Side-chain changes in an antibody Fv directed at ribosomal protein uS17

The target was uS17, a protein of the bacterial small ribosomal subunit: MATTTTTNTEDKVKPKREEMGIVLSNKMQKTIVVKLDRRIRHAKYGKFITKTKKVKAHDEENTAAIGDLVLLVATKPLSKDKRYALKTVVRKASGV

The starting binder was an antibody Fv: VH: QVQLVQSGGEVKKPGASVKVSCKASGYTDDFYGFSWVRQAPGQGLEWMGWINSKIDMAKYAQKVQGRVSMTIDTHTSTANMELRSLRSDDTAVYYCAKYVEGIDSSGRPTFKPVWGQGTTVTVSS VL: DVVMTQSPLSLPVTLGQPASISCRSSQSLLLSNGNTELSWFQQRPGQSPRRLIYKVSNRDSGVPDRFSGSGSGTDFTLKISRVEAEDVGVYYCMQESHDPVTFGGGTKVEIK

The two are predicted to dock like this:
């Protein structure tokens, strides 16, 4: 008797969206402004292009600094403009 | 494959300025973040600052704050560091460094720093 | 600023033998998010620095597996399991958990 049948129910539960970007500001308490870039391949020209936007993200522990590369996860709205939270600092701004 | 090639060494007098350039050669579609580190003769490494043109920001070490400017020319793939009001204790080898995005031999994404060959700046009267 | 203290300052080693380099920080490098931004660099004679290890224990690609990093909090160690002639040089720890980035004073590894 099969006791565990994984019926693609995970297909109905979408994973939280993750975005990678560079911290532009960390002056507000528990809030960072992140410049998101996506490298997408242009369908017509076949080369990568970059699309950018700025988002606010929650940084509960104030751990991210300006210039850090961060991974954000989408959340339910935490404020009017804050719909992301900091998941991790991928690399520090130093670049060394 | 990406290489950072720095400008040649310089001899300067106290009070002068020096500009060290750092050109990325090879593939460079991620050309917006650089760090500068210097090393006085016989001494250890000292971080000077970073610049990131994607966010149009730079941060400088307190010791050189006010005397240093860093820029990136994305058209020529060149980072520049200018140090003004030179003193004898600015005598050092100046290195540029940047992260290069890639995939390691296991197929995982990596971010590995690449360093320039160094530029010797000698400040003497 | 976080002071990074390395020991020993000079480490003469015999080829094929293990070597161990210590790095101590003046404050914990463990961040509240669980990350510890401690790296190890190698500078061979006449060459620019090269990163070996990042986030305490992760080897960069192309770094031989005889190099390993360990530690937590304020105490960190770089080990070379079997020293080879090409391992001669100065080794630096570096922290970027706290601003500004700071380096240790270096440990010179040489063959005796």
């Amino acid at each position: 008797m099969a006791t565990t049948t994984t019926t693609n129910t995970e297909d109905k539960v979408k994973p939280k969206r993750e975005e990678m970007g560079i911290v532009l500001s960390n002056k507000m308490q528990k809030t960072i402004v992140v410049k998101l870039d996506r490298r997408i391949r242009h369908a017509k020209y076949g080369k990568f292009i970059t699309k950018t936007k700025k988002v606010k993200a929650h940084d509960e522990e104030n751990t991210a600094a300006i210039g850090d590369l961060v991974l954000l996860v989408a959340t339910k709205p935490l404020s009017k403009d804050k719909r992301y939270a900091l998941k991790t600092v991928v690399r520090k701004a130093s670049g060394v | 494959q990406v290489q950072l090639v720095q400008s040649g060494g310089e001899v300067k007098k106290p009070g002068a300025s020096v500009k060290v350039s750092c050109k990325a050669s090879g593939y460079t579609d991620d050309f917006y973040g650089f760090s500068w580190v210097r090393q006085a003769p016989g001494q250890g490494l000292e971080w000077m600052g970073w610049i990131n043109s994607k966010i149009d920001m730079a941060k400088y070490a307190q010791k050189v704050q006010g005397r240093v400017s860093m820029t990136i020319d994305t058209h020529t793939s060149t980072a520049n560091m200018e140090l003004r009001s030179l003193r004898s204790d600015d005598t050092a080898v100046y290195y540029c460094a940047k992260y290069v995005e890639g995939i390691d031999s296991s197929g995982r994404p990596t971010f590995k720093p690449v360093w320039g060959q160094g530029t010797t700046v000698t400040v003497s009267s | 600023d976080v002071v990074m203290t390395q020991s020993p300052l000079s480490l003469p080693v015999t080829l094929g033998q293990p070597a161990s380099i210590s790095c101590r920080s003046s404050q914990s490098l463990l961040l509240s998010n669980g990350n510890t931004e401690l790296s190890w660099f190698q500078q061979r004679p006449g060459q620019s620095p090269r990163r070996l290890i990042y986030k305490v224990s992760n080897r960069d690609s192309g770094v031989p597996d005889r190099f390993s990093g360990s530690g937590s909090g304020t105490d960190f160690t770089l080990k070379i399991s079997r020293v080879e002639a090409e391992d001669v040089g100065v080794y630096y720890c570096m922290q970027e958990s706290h601003d500004p980035v700071t380096f240790g004073g270096g440990t010179k590894v040489e063959i005796k």

The site combined a largely hydrophobic strand surface of the target (I22, L24, G67, L69), a mostly polar stretch around D37 to H42, and the C-terminal segment from R91 to V96. In the starting design, CDR-H2 lay against the strands, while CDR-H3, CDR-L3 and nearby residues surrounded the C-terminus. Residues were numbered sequentially along each chain rather than by an antibody scheme. All complexes were modelled, and the binding outcomes were predicted from them rather than measured.

Taken alone, the VH W50M variant was predicted to bind far less tightly than the starting design. In CDR-H2, the tryptophan had rested against target I66, G67 and A93, whereas the methionine variant could not be placed reliably. A flexible chain probably could not replace a broad ring spanning the strand surface and the C-terminal segment. The tryptophan was kept.

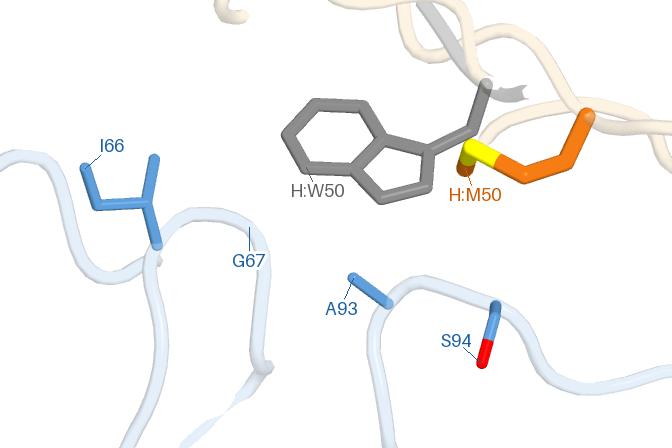
VH W50M with target I66, G67, A93 and S94, showing the old side chain in gray, the new one in orange and target residues in blue. In every panel, a dashed line is a polar contact in that particular model; a bond that most other predictions lack is treated as absent in the text.

VH G33L, compared with the starting design, was predicted to enhance affinity. The CDR-H1 glycine had made no stable contact, and leucine only grazed target R91 and A93. However, neighbouring VH Y32 now packed against target I22 and R91 and hydrogen-bonded to the latter, while VH K54 lost its salt bridge to target D37. The benefit may therefore have come from repositioning the loop. The mutation was carried forward.

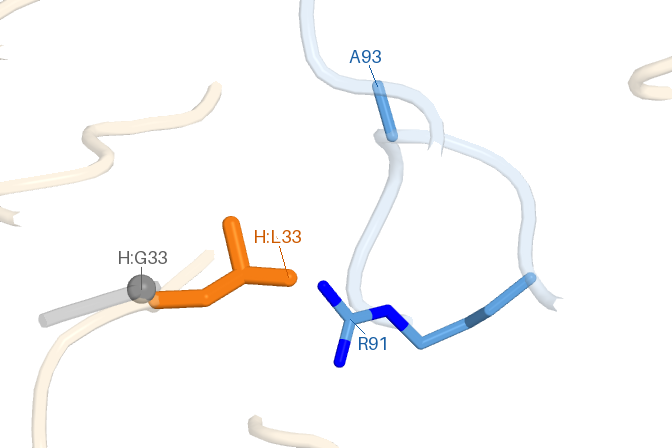
VH G33L with target R91 and A93.

According to the prediction, the VH N52W variant bound far worse than the best design so far. The CDR-H2 asparagine had lightly touched target I22 and G67, and with tryptophan no dependable binding arrangement emerged. There was probably too little room for so large a ring, and asparagine was retained.

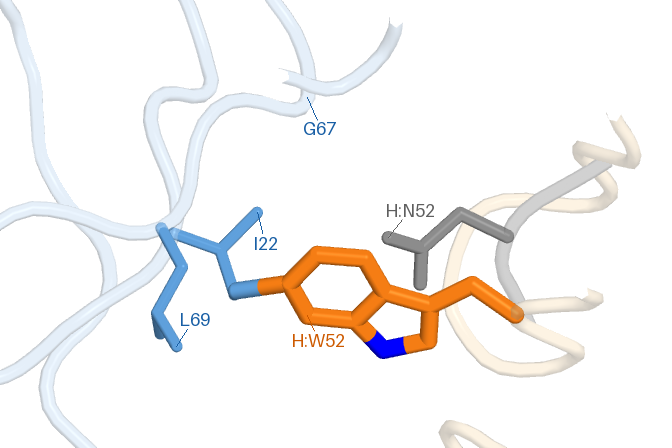
VH N52W with target I22, G67 and L69.

The binder bearing VH E101D performed like the best design so far in the prediction. Neither acid at this CDR-H3 position made lasting contact with the target, which plausibly explained why shortening the side chain mattered little in this design. The mutation was not adopted.

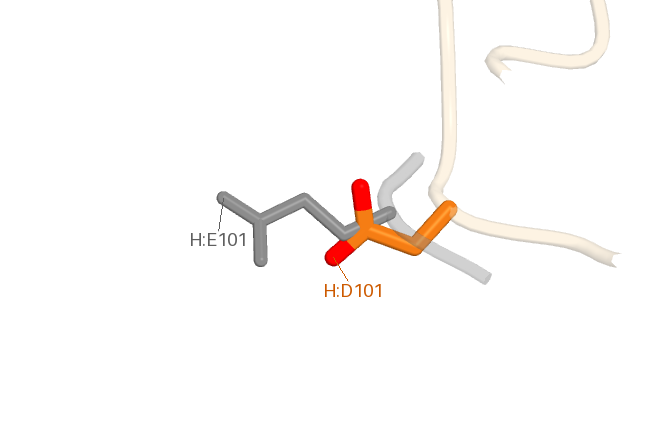
The side chains exchanged in VH E101D.

VH K54W rendered the binder far less potent in predicted binding. The CDR-H2 lysine had packed against target I22 and formed a backbone hydrogen bond to target K35. Tryptophan preserved these interactions and added packing against target K35, D37 and T52. The contacts did not explain the loss, although the rigid ring may have been awkward to accommodate. The variant was set aside.

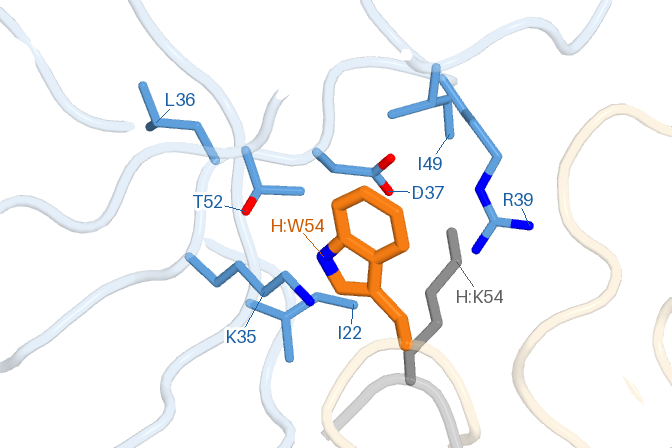
VH K54W with target I22, K35, D37, T52 and nearby residues.

On its own, VH K54I was expected to give tighter binding than the best design so far. Isoleucine retained the contact with target I22 and the backbone hydrogen bond, and also packed against target K35, D37, R39 and I40. Elsewhere, VH D29 gained a salt bridge to target R41 and VH E101 engaged target H42 and the A43 backbone, although VH F111 lost contact with target V90. Given the tryptophan result, a compact shape probably mattered more than hydrophobicity alone. The mutation joined VH G33L.

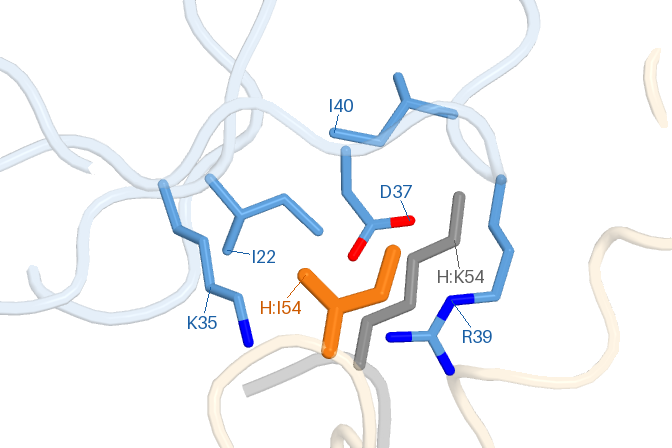
VH K54I with target I22, K35, D37, R39 and I40.

VL S97T, compared with the best design so far, was predicted to preserve affinity. Serine and threonine at this CDR-L3 position both merely brushed target K92, so the added methyl group apparently found nothing useful to pack against. Serine was kept.

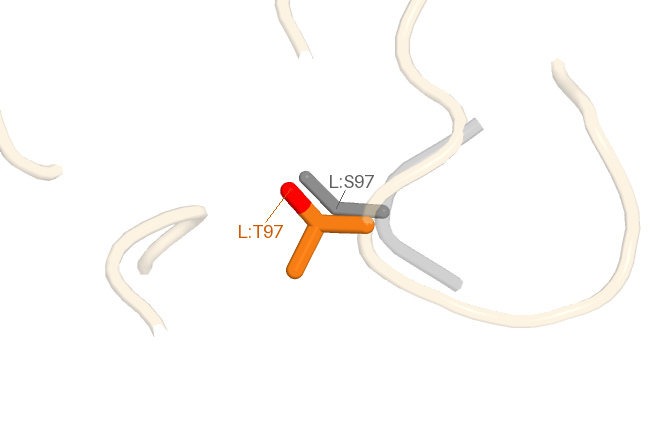
The side chains exchanged in VL S97T.

According to the prediction, the VH S35D variant bound far worse than the best design so far. The CDR-H1 serine had hydrogen-bonded to the backbone of target S94, and the aspartate variant had no reliable placement. A larger, charged group was probably hard to bury beside the target's C-terminal backbone. The mutation was discarded.

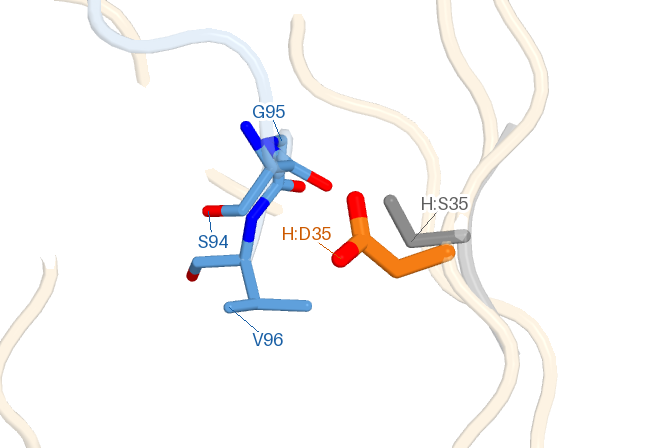
VH S35D, laid onto the earlier design's pose, with target S94, G95 and V96.

The binder bearing VH I55V fell far short of the best design so far in predicted binding. The CDR-H2 isoleucine had packed against target I22 and L24, while the valine variant gave no well-defined complex. The loss of just one methylene group suggested that this hydrophobic patch needed the full reach of isoleucine, which was retained.

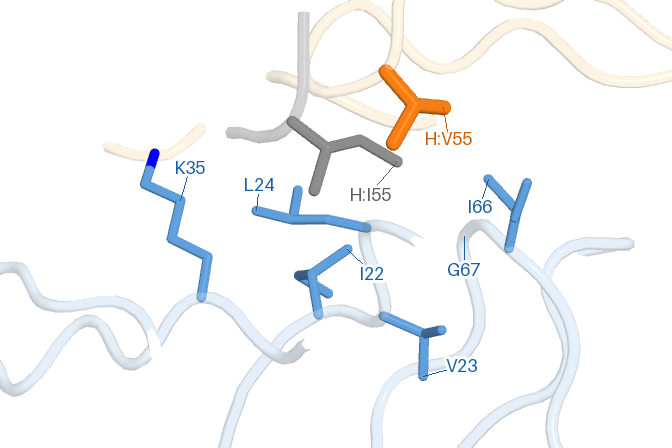
VH I55V with target I22, L24, I66 and nearby residues.

VL E37I left the binder neither more nor less potent in predicted binding. Isoleucine packed against target K92 as the CDR-L1 glutamate had, suggesting that the negative charge was dispensable. VH V37 gained contact with target V96, and VL E96 gained hydrogen bonds to the backbone of target S94 and G95, while VH S35 lost its bond to target S94. These shifts may have offset each other, and the mutation was not adopted.

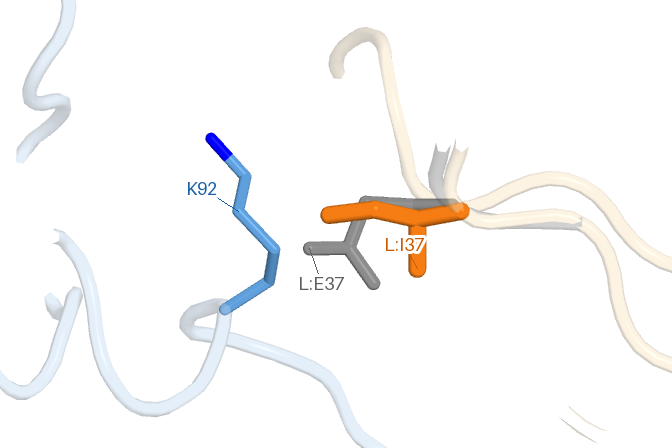
VL E37I with target K92.

Taken alone, the VH E101T variant was expected to bind far less tightly than the best design so far. With VH K54I in place, the glutamate packed against target R41 and H42 and hydrogen-bonded to the backbone of target H42 and A43. The threonine variant could not be positioned with confidence, perhaps because a short, neutral side chain could not sustain those bonds. Aspartate had been tolerated, but it kept the charge and was tried before these contacts formed. Glutamate stayed.

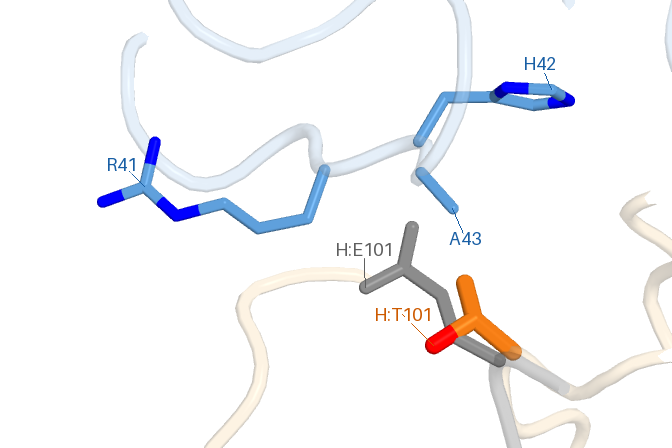
VH E101T, laid onto the earlier design's pose, with target R41, H42 and A43.

VH S53A, relative to the best design so far, was predicted to leave affinity about the same. Both residues at this CDR-H2 position only skimmed target R39, so the hydroxyl seemed unimportant. A salt bridge from VH D30 to target R91 and a hydrogen bond from VH Y99 to target S94 appeared, and VL S32 moved its hydrogen bond with target E61 to that residue's backbone. These changes brought no net gain, and serine remained.

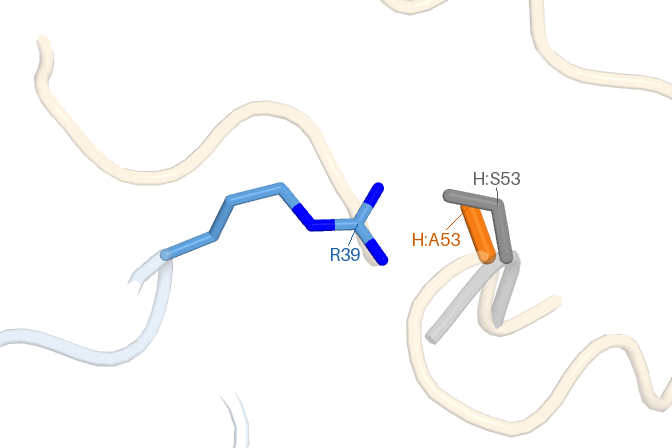
VH S53A with target R39.

According to the prediction, the VH P109S variant bound much like the best design so far. The CDR-H3 proline had packed against target K44, whereas serine made only glancing contact with target H42 and K44. That packing apparently contributed little, and the mutation was not carried forward.

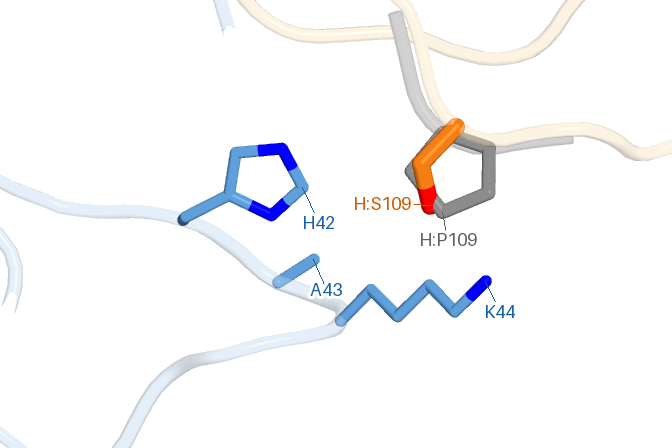
VH P109S with target H42, A43 and K44.

The binder bearing VH E101Y greatly underperformed the best design so far in the prediction. Where glutamate had engaged target R41 to A43, tyrosine yielded no trustworthy complex. Since both a small and a large neutral residue had fared badly, the carboxylate probably suited this basic stretch and its backbone amides. Glutamate was again retained.

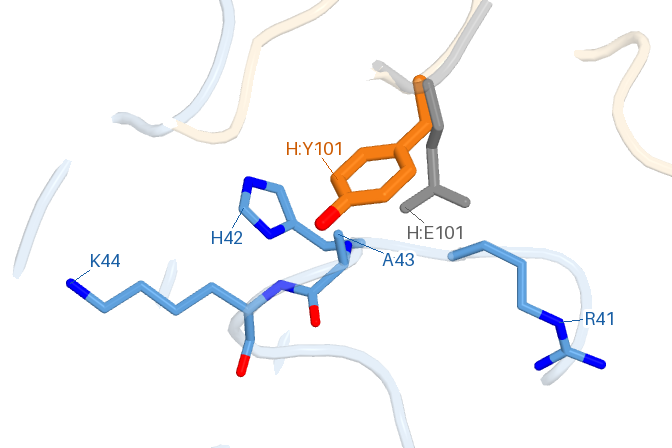
VH E101Y, laid onto the earlier design's pose, with target R41, H42, A43 and K44.

VH Y99S rendered the binder more potent in predicted binding. The CDR-H3 tyrosine had packed against target R91 and G95 and hydrogen-bonded to the G95 backbone, while serine kept only the G95 packing. However, VH L33 now packed against target R91, and VH F111 regained target V90. The salt bridge from VH D29 to target R41 was lost, and the VL S32 hydrogen bond shifted to the backbone of target E61. Removing the ring may have let neighbouring hydrophobic residues settle closer to the target. The mutation was kept.

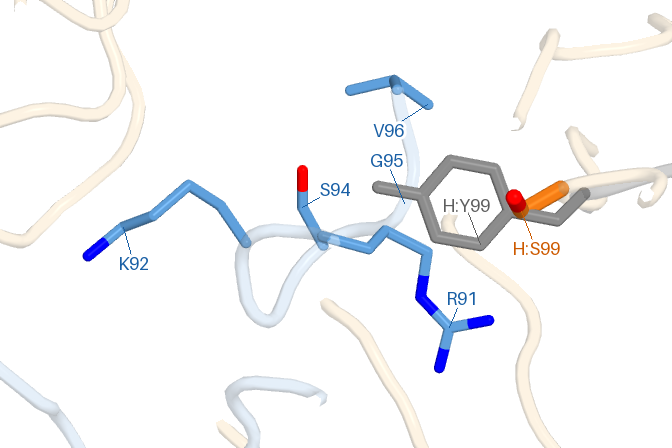
VH Y99S with target R91, K92, S94, G95 and V96.

The best design overall carried VH G33L+K54I+Y99S, had a confidently modelled interface and was predicted to bind far better than the starting design: VH: QVQLVQSGGEVKKPGASVKVSCKASGYTDDFYLFSWVRQAPGQGLEWMGWINSIIDMAKYAQKVQGRVSMTIDTHTSTANMELRSLRSDDTAVYYCAKSVEGIDSSGRPTFKPVWGQGTTVTVSS VL: DVVMTQSPLSLPVTLGQPASISCRSSQSLLLSNGNTELSWFQQRPGQSPRRLIYKVSNRDSGVPDRFSGSGSGTDFTLKISRVEAEDVGVYYCMQESHDPVTFGGGTKVEIK

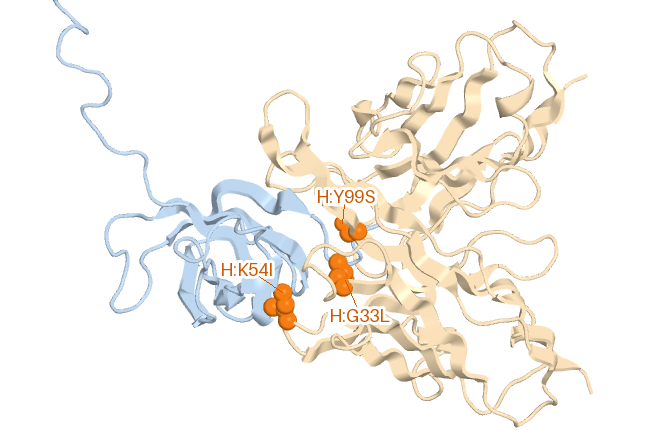
The final complex, with the target in pale blue, the binder in pale orange and the side chains that differed from the start as orange spheres.

Overall, the predictions favored closely fitted hydrophobic side chains over the target's strands: tryptophan at VH 50 against target G67 and A93, and isoleucines at VH 54 and 55 around target I22. Near target R91, they favored leucine at VH 33 and a small residue at VH 99, alongside the aromatic VH Y32 and F111. The preferred polar partners were glutamate at VH 101 for target H42 and serine at VH 35 for the backbone of target S94. VL E96 also hydrogen-bonded to target S94, and VH P113, VL F41 and VL M94 enclosed target V96, although these positions were never varied.

The mutations tried at VH 53, VH 109, VL 37 and VL 97 made little predicted difference. The changes to avoid were tryptophan at VH 52 or 54, smaller side chains at VH 50 or 55, aspartate at VH 35 and neutral replacements at VH 101. Additional contacts alone were a poor guide, since the predictions favored side chains whose size and shape appeared to suit both the target and their own neighbours.